# Side-chain changes in a nanobody against an EF-Tu/EF1A C-terminal domain protein

The target is a Chryseobacterium protein containing a translation elongation factor EF-Tu/EF1A C-terminal domain, and the binder is a 119-residue nanobody.

Target sequence: MEKHLLHFKAQINYFSTERGGLITPVSTGYRSEIKFPFELNSYIAIQNFADTDLIFPGDLASVNITLMNAEPFLEKLYKGMDFQLSDNSGIIADGIVTEVYKG

Starting nanobody: EVQLVESGGGVVQPGGSLRLSCAASGFTFSDSVMSWVRQAPGKGPEWVSSIFAWGGATLYADSVKGRFTISRDNSKNTLYLQMNSLRPEDTALYYCAKEPWPRDLSGYSSQGTLVTVSS

Predicted starting complex, target first:
Amino acid sequence: MEKHLLHFKAQINYFSTERGGLITPVSTGYRSEIKFPFELNSYIAIQNFADTDLIFPGDLASVNITLMNAEPFLEKLYKGMDFQLSDNSGIIADGIVTEVYKG
Amino acid sequence: EVQLVESGGGVVQPGGSLRLSCAASGFTFSDSVMSWVRQAPGKGPEWVSSIFAWGGATLYADSVKGRFTISRDNSKNTLYLQMNSLRPEDTALYYCAKEPWPRDLSGYSSQGTLVTVSS
Repeated sequence: MEKHLLHFKAQINYFSTERGGLITPVSTGYRSEIKFPFELNSYIAIQNFADTDLIFPGDLASVNITLMNAEPFLEKLYKGMDFQLSDNSGIIADGIVTEVYKG
Repeated sequence: EVQLVESGGGVVQPGGSLRLSCAASGFTFSDSVMSWVRQAPGKGPEWVSSIFAWGGATLYADSVKGRFTISRDNSKNTLYLQMNSLRPEDTALYYCAKEPWPRDLSGYSSQGTLVTVSS
């Protein structure tokens, strides 16, 4: 079951530290909670950075996402869908789905 | 109470231009991702464009990329959509949306603004 399938691509605005976002840079493969509108459950999003090894607080990046344990939800994804990323301290990023992968 | 009021729609010939506006109130507009969504007669809603609150990055559906421009004026709580090189397939009821928007617009509170592109 660990096929490392990419589920979608998104543009993600990682909040600066001053806005309560990331405290330190994060490496590709970073895992955070993800929450979608109208969905009560949250999931874990594995963030694969296409163009860099690190994302800094305040960065805007194109990111490939794998959702863990989210199979029934995958059919609900659509281009333009908003979501938020969070950690234990709060919401750390806004994102917009730009491509939904077939799979 | 969130209120979104669209305007600027009308009838235009193919190749023409229109600028849509969306007046927003009842929420912190400057902190919100904003979108345009359209619904053609007999079809489901189609995402058109979005603009991030911070940084102002813009995104477009492939069908409108290069022809439409989304923008915002946070001092006026207003979202815009400049539509150029309009085609008959752009005919639709256009809604602005504070993210998230419902997949079914039937319960959506705003009325939208109608764009008709007639050949």

Numbering runs sequentially along each chain and follows no antibody scheme. The site combines target strands, which carry Q11, N13, D82 and D94 to I96, with loops that carry F15, R19, P37 and Y78 to G80. The nanobody's second binding loop, CDR2, lies across the strands and reaches F15 and R19, while its third, CDR3, meets P37, Y78 and D82.

None of these binders has been made or tested, so all structures and binding effects are predictions. Each candidate is built from the best design so far, called the parent, and compared with it.

## W101F

W101, in CDR3, rests against target Y78, and this change gives it a smaller ring. Should W101F be adopted, the target is predicted to be held more weakly. The candidate has no reliable modelled pose, so it is only an inference that this loop needs tryptophan's broader surface or its ring NH. W101 stays.

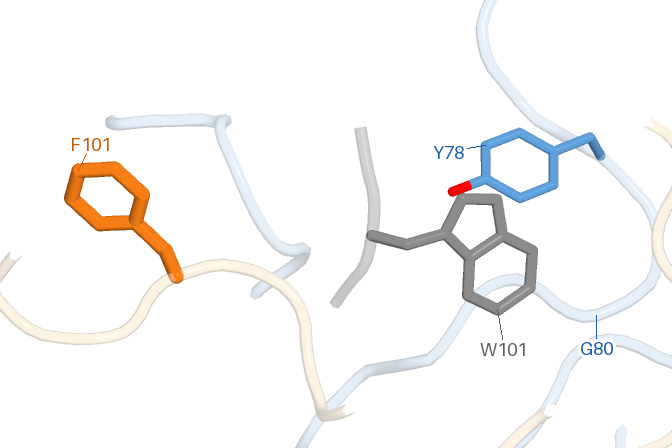
W101F overlaid on the parent's pose near target Y78 and G80, with the old side chain gray, the new one orange and target residues blue. Here and below, any dashes link polar atoms that lie close in one sampled model; the text goes by what most predictions agree on, which may be fewer bonds.

## S50V

S50, at the base of CDR2, only grazes target I96. Carrying S50V, the modelled complex appears less stable than the parent. Its binding geometry is uncertain, and contacts do not explain the loss. Valine might seem a natural neighbor for isoleucine, but its branched side chain may not fit here. Serine is kept.

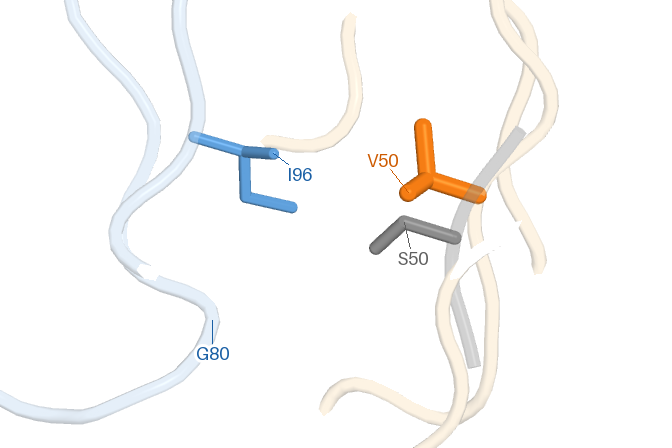
S50V beside target G80 and I96.

## P100A

Here the change is P100A, at a CDR3 proline that leans on target P37. Predicted binding is greatly enhanced, and this candidate becomes the parent.

A100 keeps the P37 contact, adds target M81 and forms a hydrogen bond from its backbone to target D82. Proline has no backbone NH to donate, and its ring restricts the shape of a loop. Replacing it probably supplies both a donor and the freedom to position it.

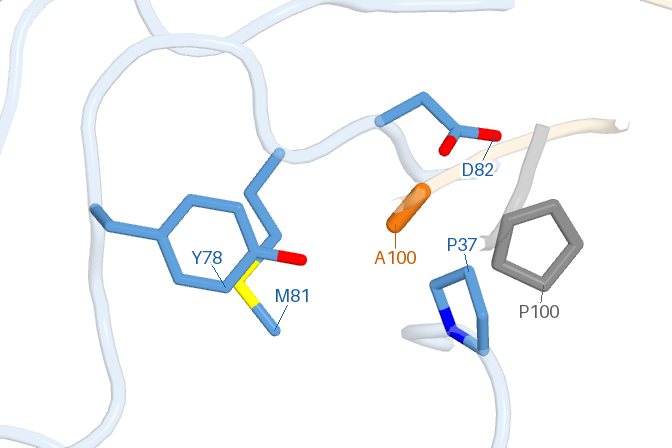
P100A among target P37, Y78, M81 and D82.

## V33Y + F52I + E99K

This candidate alters every binding loop. V33 touches target D94 and I96, and E99 touches P37. F52 spreads over the target's strands at Q11, N13, L60, D94, G95 and I96. Computed against the parent, the outcome is strongly negative for binding. No dependable pose emerges, and the loss cannot be assigned to any one change. None is carried forward.

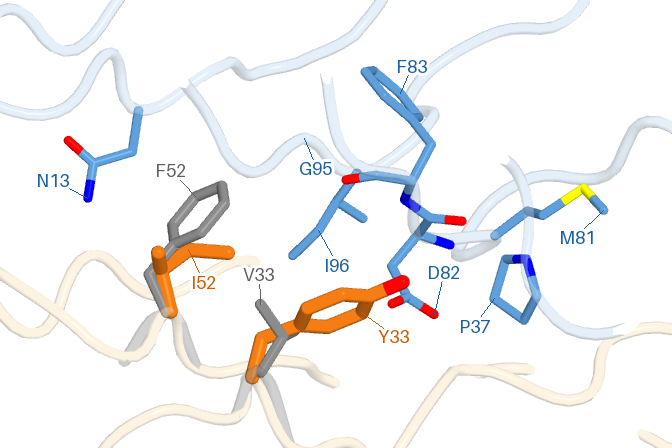
V33Y and F52I overlaid on the parent's pose, with target residues including N13, P37, D82 and I96.

## F52D

Aspartate replaces the CDR2 ring that covers the target's strands around G95 and I96. The F52D variant is predicted to bind far less tightly than the parent and is set aside. It cannot be placed on the target with confidence. A short carboxylate would probably leave the patch uncovered while bringing negative charge near target D94.

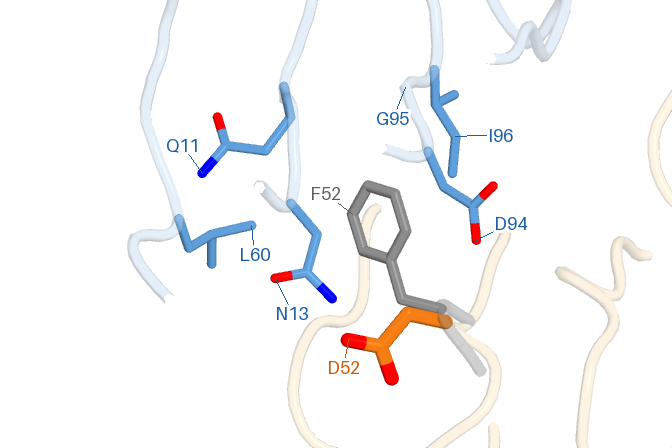
F52D overlaid on the parent's pose by target Q11, N13, L60 and D94 to I96.

## A100T

The binder's A100 contacts target P37 and M81 and bonds through its backbone to D82. Should A100T be adopted, the target is expected to be held about as tightly as before. Threonine preserves these contacts and adds a hydrogen bond to the D82 backbone. That bond may only repay the cost of taking a hydroxyl out of water. The parent keeps alanine.

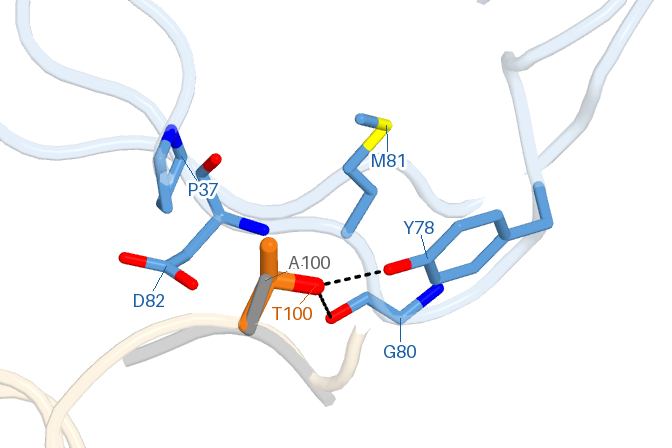
A100T with target P37, Y78, G80, M81 and D82.

## W54F + P102R + R103Y

In CDR2, W54 lies against target F15 and R19 and makes a backbone hydrogen bond to N13. In CDR3, P102 touches target F38, while R103 has no lasting partner. With all three changes, the modelled complex appears more stable than the parent, which this candidate replaces.

F54 keeps the contacts of the tryptophan. R102 lies against target Y78, and Y103 meets K76 and Y78 while hydrogen bonding to the K76 backbone. The binder's A100 also trades target M81 for F38. Closer wrapping of Y78 is a plausible source of the gain, although no change is tested alone.

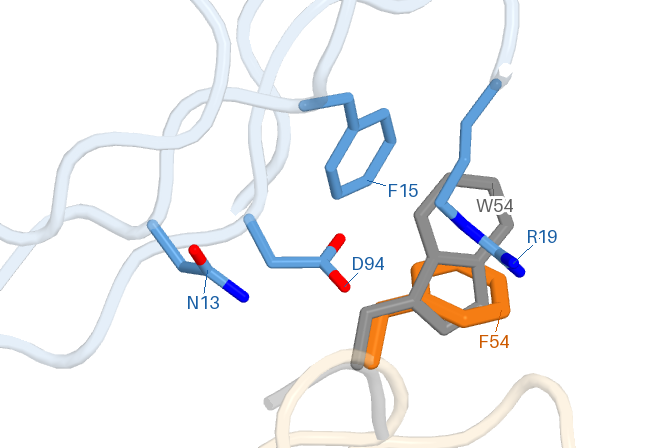
W54F near target N13, F15, R19 and D94.

## L59R

Next comes L59R, just past CDR2, where leucine touches target strand residues Q11 and I96. Predicted binding is sharply diminished, so L59 stays. No trustworthy pose is available, but a long, charged side chain is probably a poor substitute for leucine against the nonpolar I96.

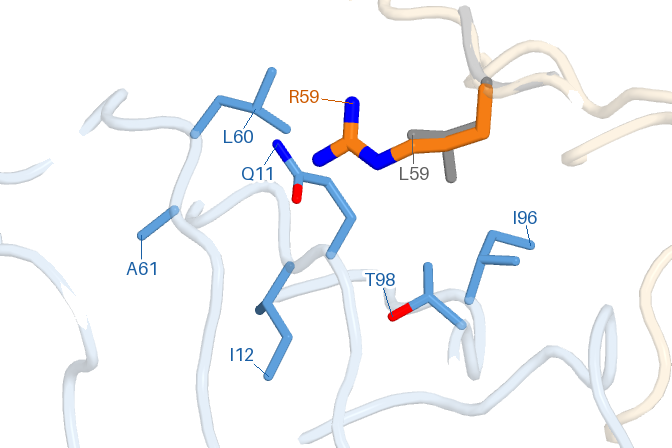
L59R overlaid on the parent's pose, with target residues including Q11, L60, I96 and T98.

## F52R

Arginine takes the place of F52, whose contacts on the strands include the acidic target D94. Relative to the parent, the computed effect on binding is strongly negative, and F52 is retained. The model finds no convincing placement. Any attraction to D94 seems unable to make up for losing the ring's fit.

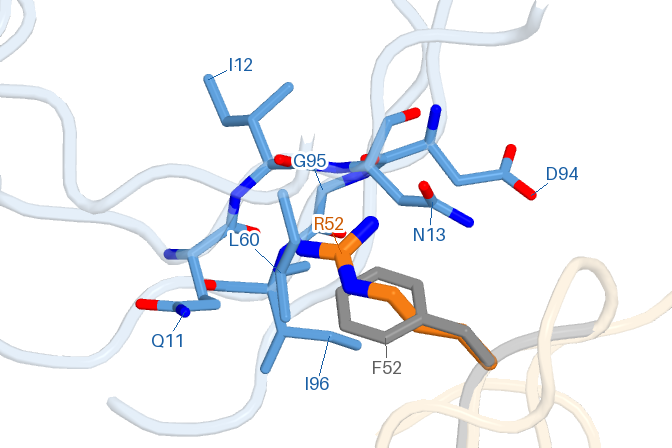
F52R overlaid on the parent's pose, with target residues including Q11, N13, D94 and I96.

## F54D + R102P + Y103F

The binder's F54 engages target N13, F15 and R19. R102 and Y103 both touch target Y78, and Y103 also bonds to the K76 backbone. This variant is predicted to bind less tightly than the parent and is dropped.

D54 merely brushes N13, P102 has no steady partner, and F103, lacking the hydroxyl, loses K76 and hardly reaches Y78. The binder's L59 gains target T98. Both loops appear to loosen, but their shares of the loss cannot be separated.

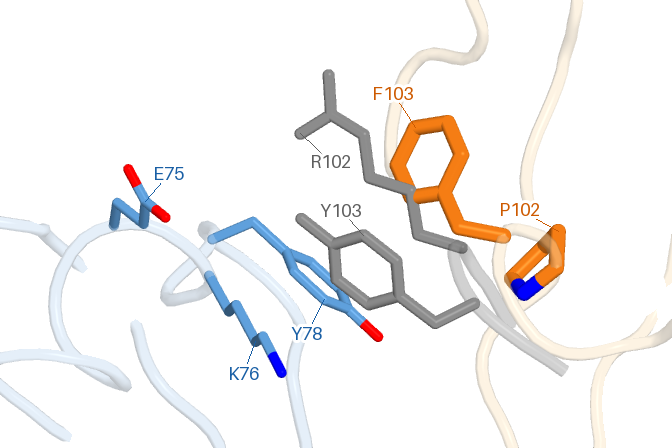
R102P and Y103F near target E75, K76 and Y78.

## F52L

Leucine keeps position 52 hydrophobic but removes the ring that spans target Q11, N13, L60 and D94 to I96. Should F52L be adopted, the predicted hold on the target is far weaker.

L52 reaches only G95 and I96, and the binder's F54 loses its backbone bond to N13, although W101 gains a bond to the target's G80 backbone. Hydrophobicity alone seems insufficient without the ring's flat breadth. The parent is unchanged.

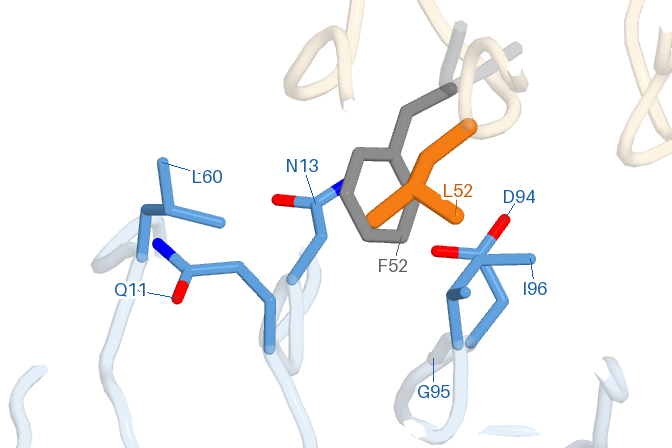
F52L over target Q11, N13, L60 and D94 to I96.

## D104M

D104, in CDR3, sits against F38 in a target loop. Carrying D104M, the modelled complex appears about as stable as the parent. Methionine makes no lasting target contact, while the binder's W101 gains a hydrogen bond to the G80 backbone. Position 104 may contribute little, or the two effects may cancel. D104 remains.

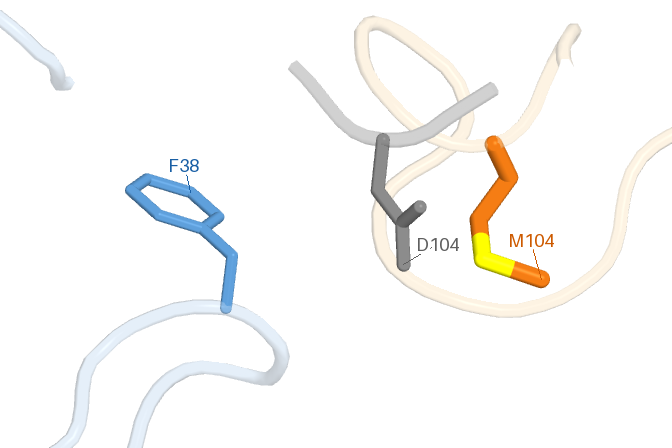
D104M beside target F38.

## F54G + A100S + W101F

These changes affect F54, which meets target N13, F15 and R19; A100, which meets P37, F38 and D82; and W101, which rests on Y78 and bonds to it through the backbone. Predicted binding is diminished, and none of them is kept.

G54 loses touch with the target, and F101 keeps its Y78 packing without the bond. S100 adds hydrogen bonds to D82 but leaves F38. Elsewhere in the binder, E99 loses P37, Y103 loses its K76 bond and L59 gains T98. The new polar contacts apparently cannot offset the combined losses. W101F, unfavorable alone in the starting design, may contribute.

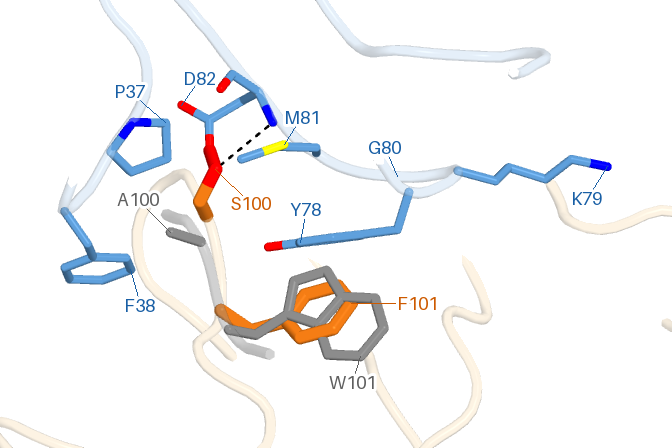
A100S and W101F with target P37, F38 and Y78 to D82.

## F52M

Flexible methionine replaces the rigid F52 ring on the target's strands. The computed outcome against the parent is strongly negative for binding, so phenylalanine stays. M52 touches target Q11, G95 and I96 but misses N13, L60 and D94, and the binder's E99 loses P37. Like leucine, methionine seems to cover too little of the patch.

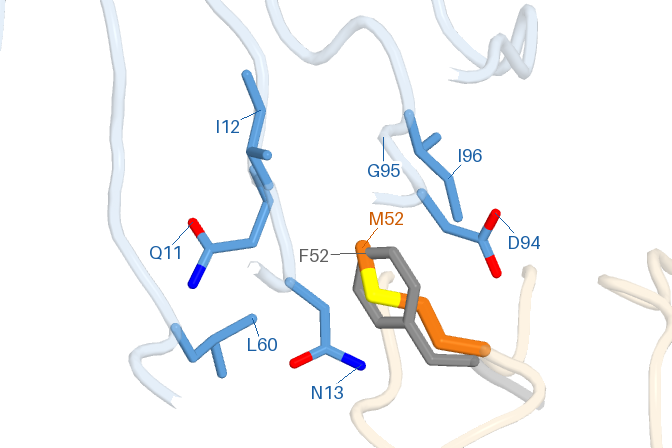
F52M with target Q11 to N13, L60 and D94 to I96.

## A100V

Valine adds bulk where the binder's A100 meets target P37 and F38 and bonds to D82. The A100V variant is expected to bind less tightly than the parent and is not retained.

V100 keeps the D82 backbone bond but leaves P37 and F38, instead touching and bonding to target Y78. The binder's Y103 loses both its Y78 contact and its K76 bond, which suggests that CDR3 is displaced. Size alone is an unlikely cause, since the similarly shaped threonine is tolerated in an earlier parent, perhaps because its hydroxyl can bond to D82.

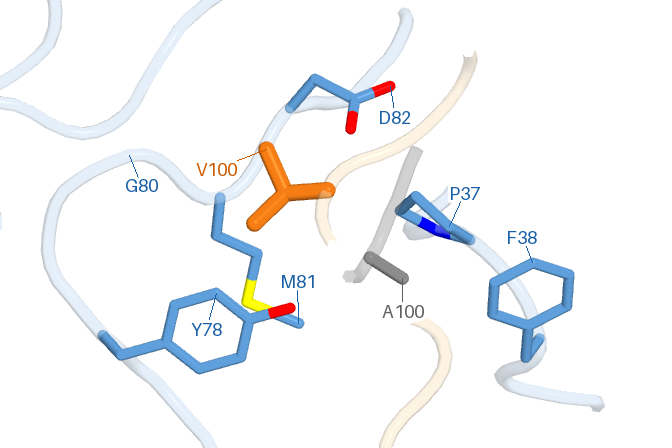
A100V among target P37, F38, Y78 and G80 to D82.

## F52W

Tryptophan keeps position 52 aromatic and enlarges the ring lying over target G95 and its strand neighbors. Should F52W be adopted, the target is predicted to be held far more weakly. With no reliable pose the cause is uncertain, but the larger ring may not fit a space that suits phenylalanine. The parent stands.

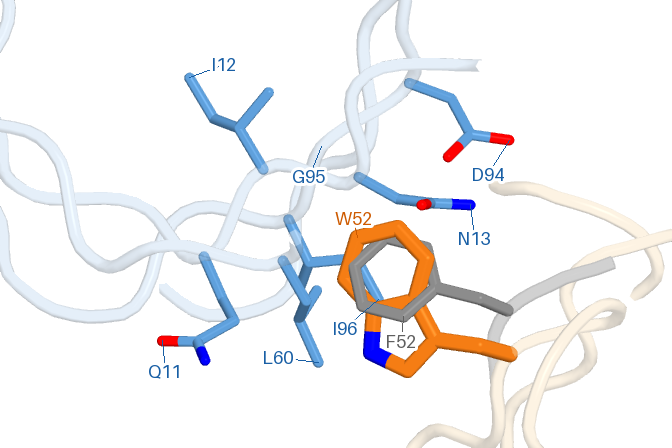
F52W overlaid on the parent's pose by target Q11 to N13, L60 and D94 to I96.

## A53R

A53, in CDR2, makes only glancing contact with target D94. Carrying A53R, the modelled complex appears more stable than the parent, and the change is kept.

R53 forms a salt bridge with D94 and lies against target F15, while the binder's W101 gains a hydrogen bond to the G80 backbone. Arginine probably suits this position because it reaches the acid and the neighboring ring while leaving F52 in place.

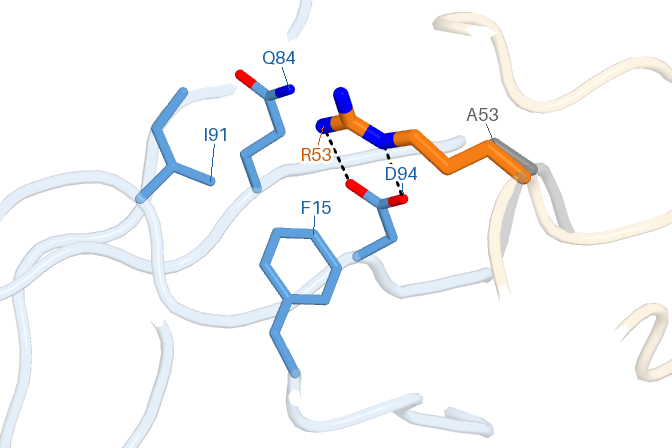
A53R with target F15, Q84, I91 and D94.

## The resulting design

The best design of the series carries A53R + W54F + P100A + P102R + R103Y and is predicted to bind far more tightly than the start.

Its sequence: EVQLVESGGGVVQPGGSLRLSCAASGFTFSDSVMSWVRQAPGKGPEWVSSIFRFGGATLYADSVKGRFTISRDNSKNTLYLQMNSLRPEDTALYYCAKEAWRYDLSGYSSQGTLVTVSS

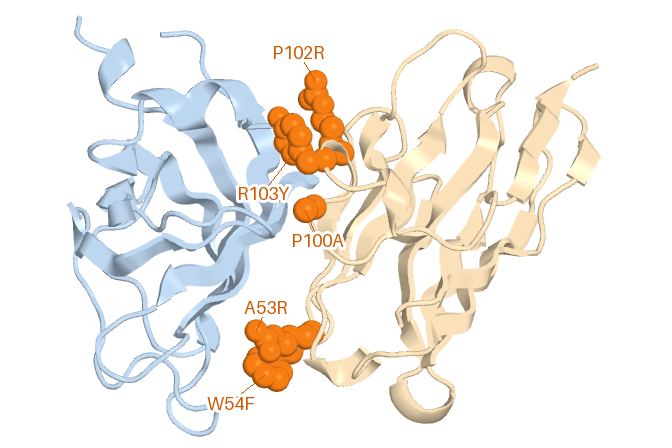
The whole final complex, with the target pale blue, the binder pale orange and side chains that differ from the start as orange spheres.

## What this target wants from a binder

On the target's strands, the predictions strongly favor phenylalanine at binder position 52, where charged, aliphatic and larger aromatic replacements all fare far worse. Beside target I96, they prefer leucine to arginine at 59 and serine to valine at 50. Positive charge is favored at 53, within reach of target D94. An aromatic residue at 54 covers target F15 and R19, though that position is only varied alongside others.

In CDR3, the predictions favor a small residue at 100 whose backbone can bond to target D82. Alanine or threonine serves, while proline and valine are best avoided. Tryptophan is preferred to phenylalanine at 101, against target Y78. R102 and Y103 extend that contact and are favored as a group with F54, whereas methionine at 104 brings no benefit. Overall, the predictions favor adding polar interactions where they leave the aromatic packing at 52 and around target Y78 intact.